Mutation trials on an antibody Fv against GhoS

The target was GhoS, the endoribonuclease antitoxin of a type V toxin-antitoxin system from Salmonella enterica.

Target sequence: MVHKSIATYVVIFGYSRSLSEVLPMLKVVMSELNFSSVVADQYGIPRELNANTFAVTSTMAVNEIEDLIRIMCLDLPAFELELKIIPVDEYFYEVYR

Starting Fv, numbered sequentially along its heavy (H:) and light (L:) chains: VH: QVQLVQSGAEVKKPGSSVKVSCKASGGLYSKLATSWVRQAPGQGLEWMGWISPILGLTNYAQKFQGRVIITADESSNTAYMELNSLKSEDTAVYYCAKGLVRPSWDGSKDLIPLIYIWGQGTMVTVSS VL: DIVLTQTPLSLPVSLGDQASISCRSSQSLLASNGNTYLHWYLQKPGQSPKLLIYKVSNRLSGVPDRFSGSGSGTDFTLKISRVEAEDLGVYFCSQSSSSGTVTFGAGTKLELK

Predicted structure:
Amino acid sequence: MVHKSIATYVVIFGYSRSLSEVLPMLKVVMSELNFSSVVADQYGIPRELNANTFAVTSTMAVNEIEDLIRIMCLDLPAFELELKIIPVDEYFYEVYR
Amino acid sequence: QVQLVQSGAEVKKPGSSVKVSCKASGGLYSKLATSWVRQAPGQGLEWMGWISPILGLTNYAQKFQGRVIITADESSNTAYMELNSLKSEDTAVYYCAKGLVRPSWDGSKDLIPLIYIWGQGTMVTVSS
Amino acid sequence: DIVLTQTPLSLPVSLGDQASISCRSSQSLLASNGNTYLHWYLQKPGQSPKLLIYKVSNRLSGVPDRFSGSGSGTDFTLKISRVEAEDLGVYFCSQSSSSGTVTFGAGTKLELK
Repeated sequence: MVHKSIATYVVIFGYSRSLSEVLPMLKVVMSELNFSSVVADQYGIPRELNANTFAVTSTMAVNEIEDLIRIMCLDLPAFELELKIIPVDEYFYEVYR
Repeated sequence: QVQLVQSGAEVKKPGSSVKVSCKASGGLYSKLATSWVRQAPGQGLEWMGWISPILGLTNYAQKFQGRVIITADESSNTAYMELNSLKSEDTAVYYCAKGLVRPSWDGSKDLIPLIYIWGQGTMVTVSS
Repeated sequence: DIVLTQTPLSLPVSLGDQASISCRSSQSLLASNGNTYLHWYLQKPGQSPKLLIYKVSNRLSGVPDRFSGSGSGTDFTLKISRVEAEDLGVYFCSQSSSSGTVTFGAGTKLELK
């Protein structure tokens, strides 16, 4: 029984002293797992996300998405990345309020 | 909820072959490497090999080199493990698992495998 | 090949006890990039293994903080500060080598008395 609908989440990487050093590699990793730099807002309009921000549509829980990202990044030079994962509706509520 | 669903249990005669399938659902895991690990009854875990679609590579444990073939079909999001020339010692539960295998970011030649999400296991019994 | 030796092979406990499981490697697991690719898995009775801790000490989400991993070089330890019934099963250490291989320890069975 599929008991989860597909949901869209926005993943925001926090600024740290190492983010600028790893961001090009991070973009490659996120793209390889089909994270997108573009996501539709609540009006259906495609929005280009900031360089530190990605979107994914998945049936995975937020904690599973976070674990996957941290595992994918296990050999980054600075494994102190901060990240925040929120539903797309919540992300655009903050943007448009 | 990501799931790896493996094909059903099999009973095989010595000298024959078995091919176990592993289908991923949930969308994110299509590009992750698939590892195969077996566990004989009452025994520990034994890594057999992995396939990485991103790298276009396979790697086999030396013990299984020449008898195991690991493949993947990206269109169906399914990986396969075929073990040939079966012996009674090959009686085990065979697990597929998704994880990471990629070159290190520091430009070294190192390939760093990690096993993360496991399938339910497929019992293969080899008896005469 | 890298060999991982786990001790003890069987660890009988009472609920609420602290448990400590050792994993020793035949050679250093410190990679040239400064990382140590030593991981811990739990296989509960009748279940598939599950990753608990990666890179020595990093817990996956949902893993209780009573689990802690430590160690360096060749010597590694998994500790459970207060064993609960859901913690019972077989614990495996595992290494991911620079040659692209994976090895497992033989396992430590955590069981009641």

Every structure and outcome here was a computed prediction, and none was confirmed by experiment.

Trial 1. Mutating H:tyrosine 29 to glutamine likely made the Fv neither a tighter nor a looser binder in the prediction. In CDR-H1, the tyrosine ring had rested against target Met60 and Leu68, whereas the polar glutamine found no lasting partner. H:Lys31 picked up target Glu32 and L:Tyr37 reached target Asp75, which may have compensated. The starting sequence remained the working design.

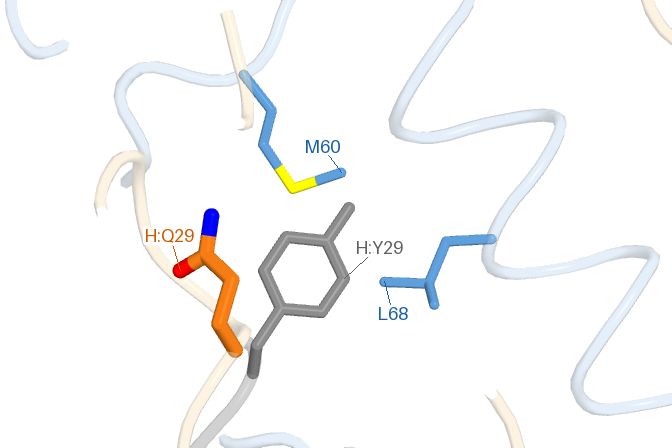
H:tyrosine 29 to glutamine, with the old side chain in gray, the new one in orange, and target Met60 and Leu68 in blue. The close-ups each come from a single predicted structure, whose polar contacts are dashed; a bond that most other predictions lack is treated as absent in the text.

Trial 2. Changing L:tyrosine 37 to serine was expected to make binding no different. The CDR-L1 tyrosine had leaned on Leu74 in a target loop, and the much shorter serine made no stable contact. H:Trp105 gained target Val28 but lost its backbone hydrogen bond to target Asp75. The ring appeared dispensable in this setting, and the mutation was not kept.

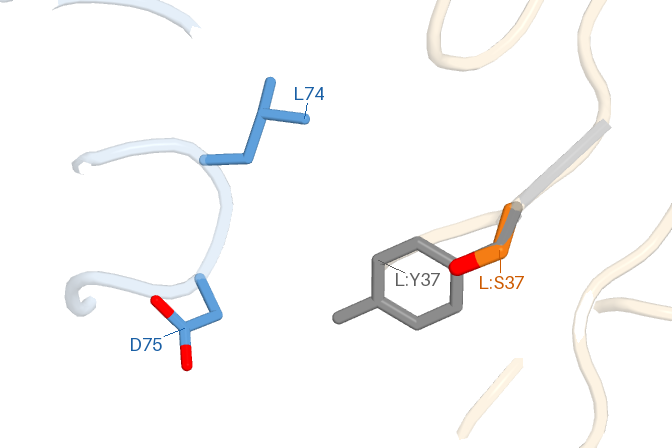
L:tyrosine 37 to serine, beside target Leu74 and Asp75.

Trial 3. The H:proline 103 to leucine variant was set against the working design, and its predicted binding was superior. Both side chains only grazed target Asp75 from CDR-H3. However, neighboring H:Arg102 gained a salt bridge to that aspartate and L:Asn35 bonded to the backbone of target Leu76, while H:Trp105 lost its backbone hydrogen bond. Removing proline's constraint may have let the loop settle differently. H:Leu103 entered the working design.

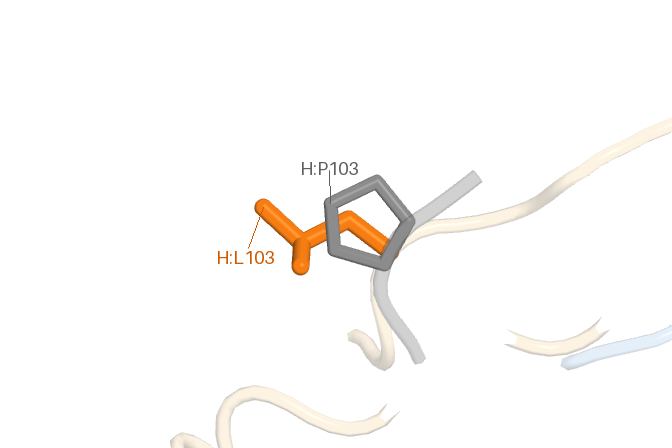
H:proline 103 to leucine, with no target residue near enough to draw.

Trial 4. With H:tryptophan 105 to tyrosine, the modelled association seemed to hold. The CDR-H3 tryptophan had covered Met25 and Val28 on a target helix and hydrogen-bonded to target Asp75. Tyrosine retained only the methionine contact, suggesting that a smaller aromatic ring was enough here. The working design kept tryptophan.

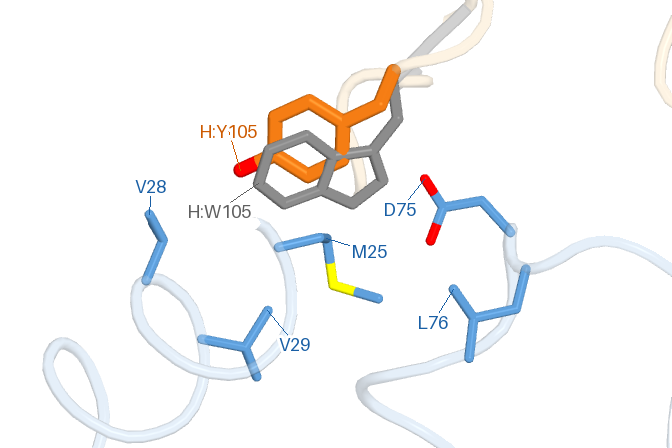
H:tryptophan 105 to tyrosine, among target Met25, Val28, Val29, Asp75 and Leu76.

Trial 5. Together, H:glycine 27 to alanine and H:leucine 114 to tryptophan were predicted to make a far looser binder. In CDR-H1, alanine lost the glycine's faint contact with target Ser58, Thr59 and Met60. In CDR-H3, leucine had lain against target Ile71 and Leu74, while tryptophan met Leu74 and Asp75. The salt bridge and hydrogen bond gained in trial 3 disappeared, although the light chain made new contacts. The bulky ring may have displaced its neighbors, or CDR-H1 may have needed glycine's flexibility. Neither mutation was tested alone, and both were dropped.

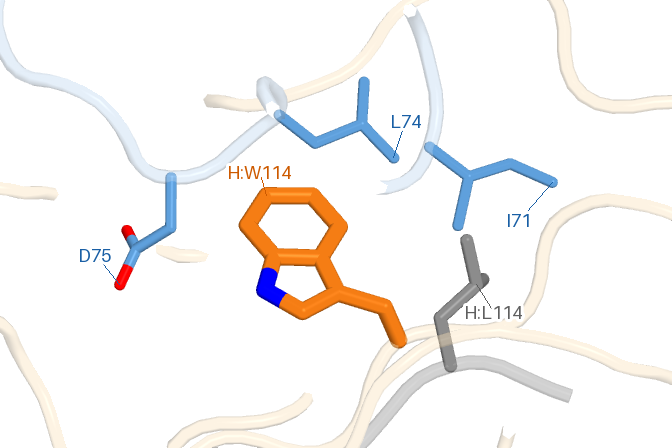
H:leucine 114 to tryptophan, beside target Ile71, Leu74 and Asp75.

Trial 6. Changing H:aspartate 110 to glutamate was expected to leave binding as it was. The mutation lengthened a CDR-H3 side chain while preserving its charge, and neither version engaged the target consistently. Aspartate stayed.

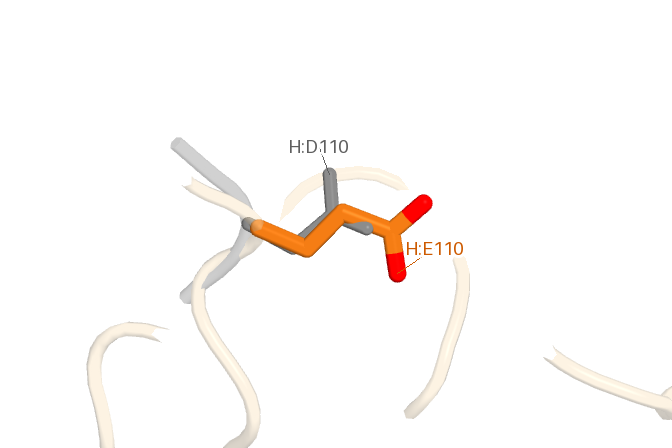
H:aspartate 110 to glutamate, with no target residue within drawing range.

Trial 7. The variant carrying H:arginine 102 to glycine and H:leucine 114 to serine was compared with the working design, and its computed binding was far inferior. The arginine had formed salt bridges with target Glu32 and Asp75, and the leucine had covered target Ile71 and Leu74. The variant could not be placed reliably on the target, so its contacts were unknown. Stripping both a charge and a hydrophobic surface from CDR-H3 was a plausible cause, though this trial could not divide the blame. Both were discarded.

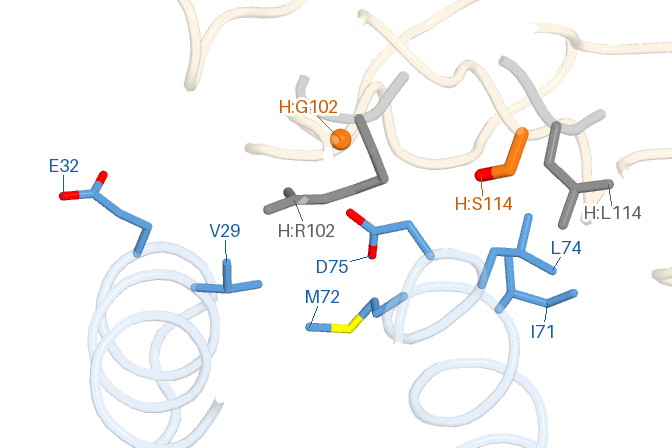
H:arginine 102 to glycine and H:leucine 114 to serine, with target residues including Glu32, Ile71, Leu74 and Asp75.

Trial 8. With L:asparagine 35 to phenylalanine and L:serine 61 to tyrosine, the predicted association seemed to deteriorate. In CDR-L1, phenylalanine exchanged a hydrogen bond to the target Leu76 backbone for packing against Asp75 and Leu76. In CDR-L2, tyrosine lay against target Asn63 and kept the backbone bond to Asp67, but lost serine's side-chain bonds to both. Small polar groups may have suited these sites better than rings, although the two effects were not separated. Neither mutation was kept.

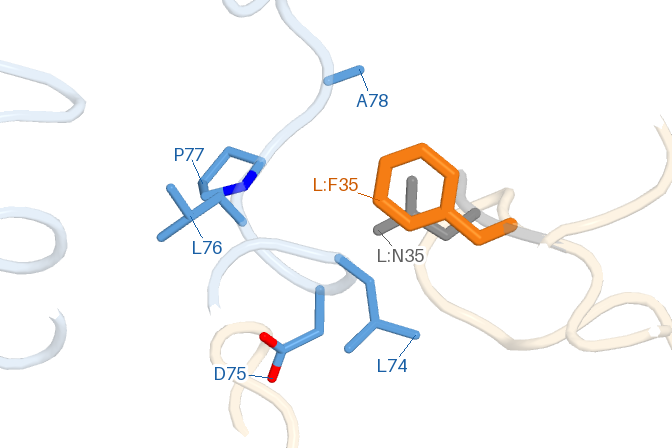
L:asparagine 35 to phenylalanine, alongside target Leu74 through Ala78.

Trial 9. Combining H:isoleucine 54 to leucine with H:tryptophan 105 to tyrosine likely left the modelled binder neither tighter nor looser. In CDR-H2, leucine only brushed target Glu32, against which isoleucine had packed. Tyrosine again kept target Met25 and lost Val28, this time hydrogen-bonding to the Glu21 backbone and, through its own backbone, to Asp75. This supported the tolerance seen in trial 4, and the working design was unchanged.

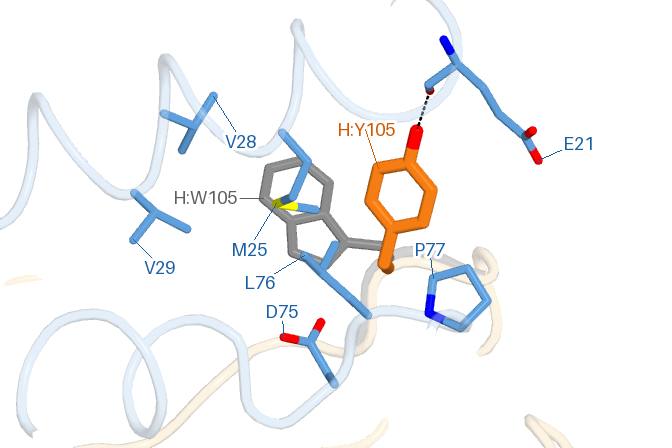
H:tryptophan 105 to tyrosine, with target residues including Glu21, Met25, Val28 and Asp75.

Trial 10. Changing H:leucine 28 to methionine was expected to make no difference to binding. The CDR-H1 leucine had occupied a hydrophobic patch formed by target Phe35, Val56, Met60 and Leu68. Methionine reached only the last two, so partial coverage by a nonpolar side chain apparently sufficed. Leucine was retained.

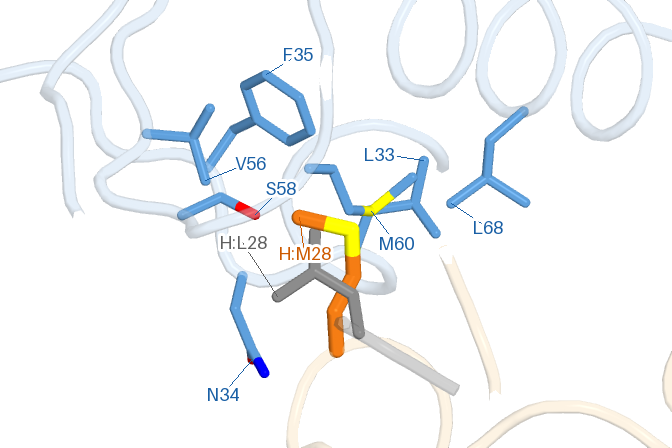
H:leucine 28 to methionine, with target residues including Phe35, Val56, Met60 and Leu68.

Trial 11. The L:tyrosine 37 to valine variant was set against the working design, and its predicted binding was inferior. Valine lost the ring's contact with target Leu74, and H:Leu100 came off target Ile71, despite new contacts from H:Leu32 and L:Asn35. Serine had given up the same ring without penalty in trial 2, so that loss alone did not explain the result. Valine's branched shape or the presence of H:Leu103 may have mattered. Tyrosine stayed.

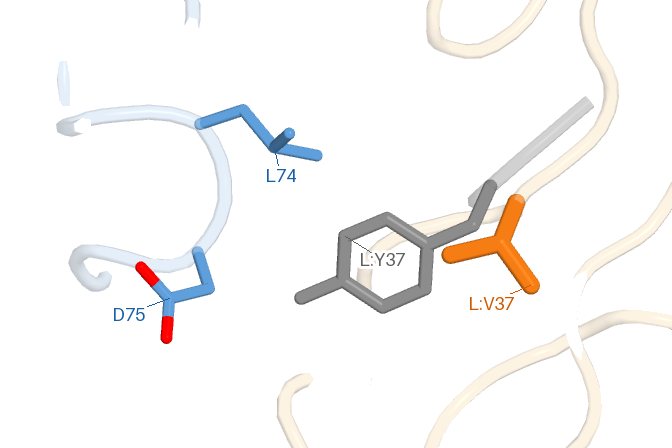
L:tyrosine 37 to valine, beside target Leu74 and Asp75.

Trial 12. With H:arginine 102 to leucine, the computed association seemed to deteriorate sharply. Arginine had bridged target Glu32 and Asp75, and without it no dependable binding arrangement emerged. A shorter, uncharged leucine could not form either salt bridge. Together with trial 7, this single mutation suggested that the acidic site needed a long, positively charged partner. Arginine was retained.

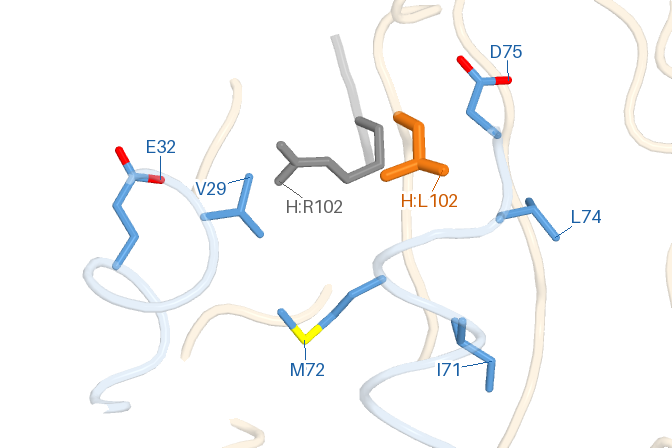
H:arginine 102 to leucine, with target residues including Glu32, Met72 and Asp75.

Trial 13. Together, H:serine 30 to aspartate and H:lysine 109 to glycine were predicted to make a tighter binder. Neither position, in CDR-H1 and CDR-H3 respectively, held a lasting target contact before or after. H:Leu32 moved from target Leu68 to Met72, H:Arg102 bonded to the Met72 backbone, and H:Trp105 regained its backbone bond to target Asp75. The salt bridge and hydrogen bond from trial 3 were lost, so neither appeared essential. Altered loop shape or charge may have helped, but neither mutation could be credited alone. Both joined the working design.

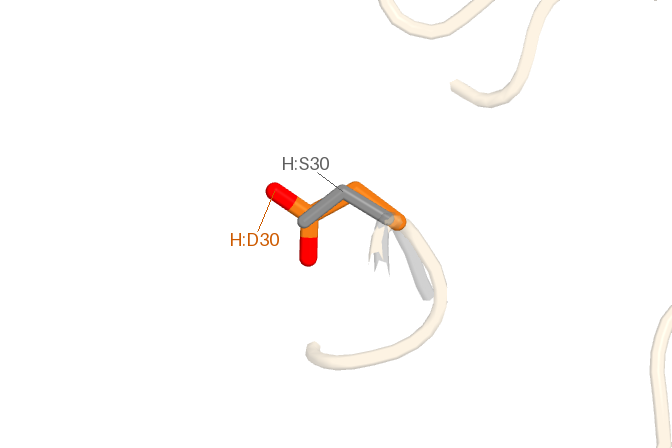
H:serine 30 to aspartate, with no target residue close enough to show.

Trial 14. Adding H:proline 113 to valine was expected to make binding tighter. Neither residue at this CDR-H3 position made steady contact with the target. Adjacent H:Ile112 came to rest on target Asp75, while H:Leu100 left target Ile71, and H:Arg102 and L:Asn35 each lost a hydrogen bond to the target backbone. These contacts did not clearly explain the gain, which may have come from a less constrained loop. H:Val113 was carried forward.

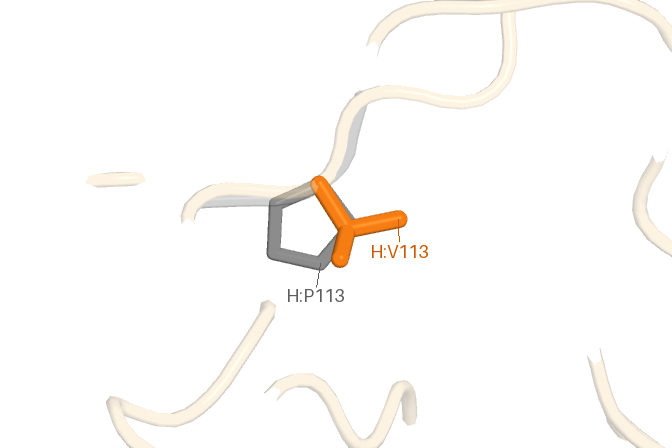
H:proline 113 to valine, with no target residue near enough to draw.

Trial 15. The variant with H:isoleucine 54 to leucine and H:aspartate 110 to arginine was compared with the working design, and its predicted binding was indistinguishable. Leucine preserved the packing against target Glu32, and arginine, like aspartate, found no regular partner. Target Asp75 lost a hydrogen bond from H:Trp105 and gained others from H:Ser104, L:Asn33 and L:Asn35, with no evident net benefit. Neither mutation was adopted.

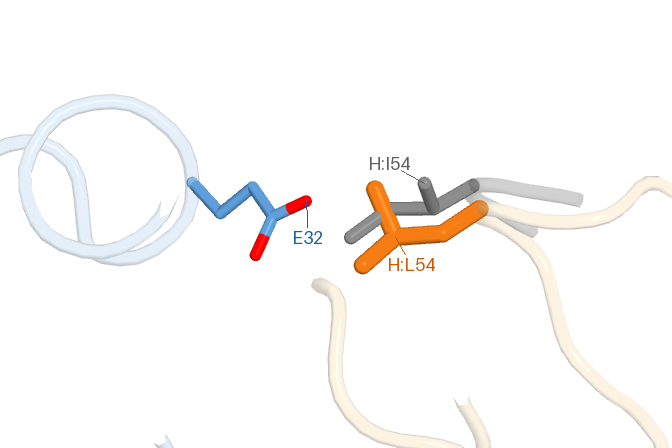
H:isoleucine 54 to leucine, beside target Glu32.

Trial 16. With H:leucine 28 to isoleucine and H:leucine 100 to proline, the modelled association seemed to hold. Isoleucine, like methionine earlier, kept only target Met60 and Leu68. In CDR-H3, proline touched target Ile71 in place of Met72 and Leu74. H:Ile112 picked up Leu74, perhaps compensating, while H:Leu32 and H:Trp105 shed contacts. Both leucines stayed in the working design.

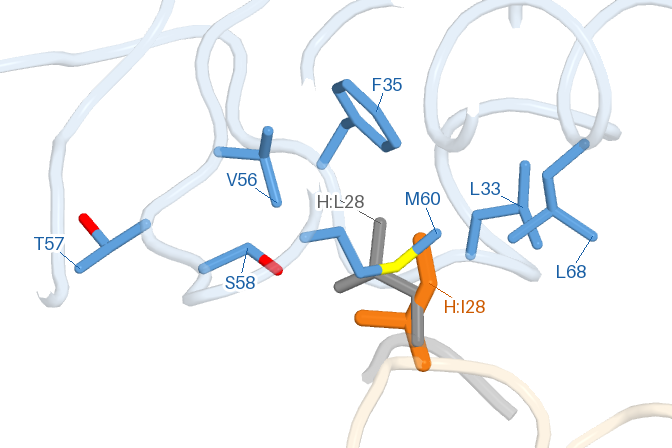
H:leucine 28 to isoleucine, with target residues including Phe35, Val56, Ser58, Met60 and Leu68.

Trial 17. On its own, H:aspartate 110 to arginine likely made the binder neither tighter nor looser in the prediction. Neither side chain settled against the target. With glutamate also tolerated, the sign of the charge here seemed unimportant. The mutation was not kept.

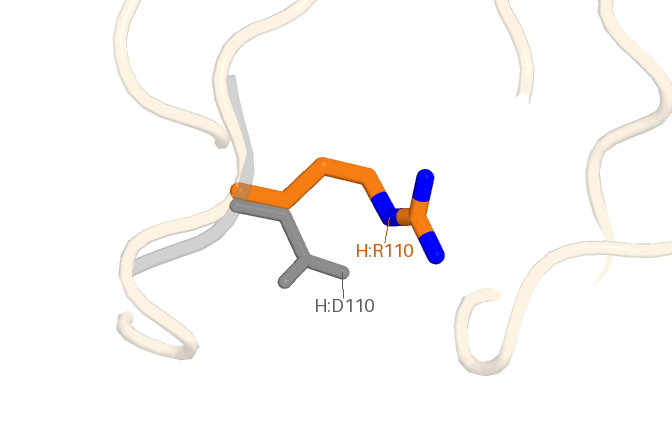
H:aspartate 110 to arginine, with no target residue within drawing range.

The best design overall was the working design from trial 14, which carried H:serine 30 to aspartate, H:proline 103 to leucine, H:lysine 109 to glycine and H:proline 113 to valine. Its predicted binding was far better than that of the starting Fv, and its interface was modelled with confidence.

Final sequence: VH: QVQLVQSGAEVKKPGSSVKVSCKASGGLYDKLATSWVRQAPGQGLEWMGWISPILGLTNYAQKFQGRVIITADESSNTAYMELNSLKSEDTAVYYCAKGLVRLSWDGSGDLIVLIYIWGQGTMVTVSS VL: DIVLTQTPLSLPVSLGDQASISCRSSQSLLASNGNTYLHWYLQKPGQSPKLLIYKVSNRLSGVPDRFSGSGSGTDFTLKISRVEAEDLGVYFCSQSSSSGTVTFGAGTKLELK

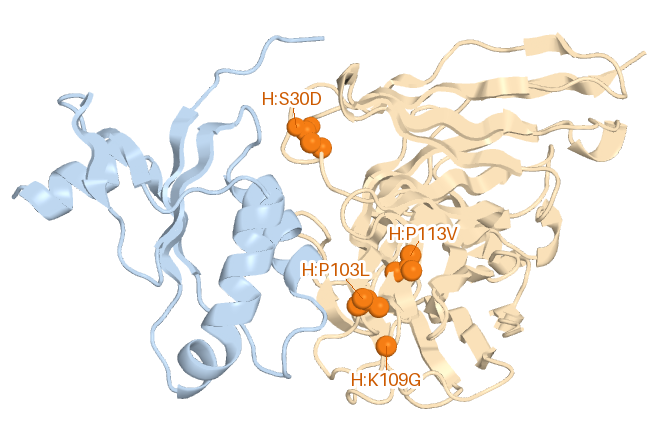
The whole final complex, with the target in pale blue, the binder in pale orange, and side chains that differ from the start as orange spheres.

Against GhoS, the predictions most clearly favored a long, positive side chain facing target Glu32, supplied by H:Arg102. Around it they favored nonpolar coverage: H:Leu28 on the target's Met60 and Leu68 patch, and H:Leu32, H:Leu100, H:Leu114, H:Tyr116 and L:Leu60 across target Leu68, Ile71, Met72 and Leu74. An aromatic ring at H:105, either tryptophan or tyrosine, suited target Met25. Polar groups completed the interface, with the small L:Ser61 bonding to target Asn63 and Asp67, and L:Lys55 to the target Leu74 backbone.

The predicted gains all came from positions with little or no direct contact, through replacing the CDR-H3 prolines at H:103 and H:113 and introducing H:Asp30 with H:Gly109. Conservative swaps at H:28 and H:54, and either charge at H:110, offered no advantage. The predictions argued against removing H:Arg102 or placing valine at L:37. With less certainty, because these mutations came in pairs, they also disfavored tryptophan or serine at H:114, alanine at H:27, and aromatic rings in place of L:Asn35 and L:Ser61.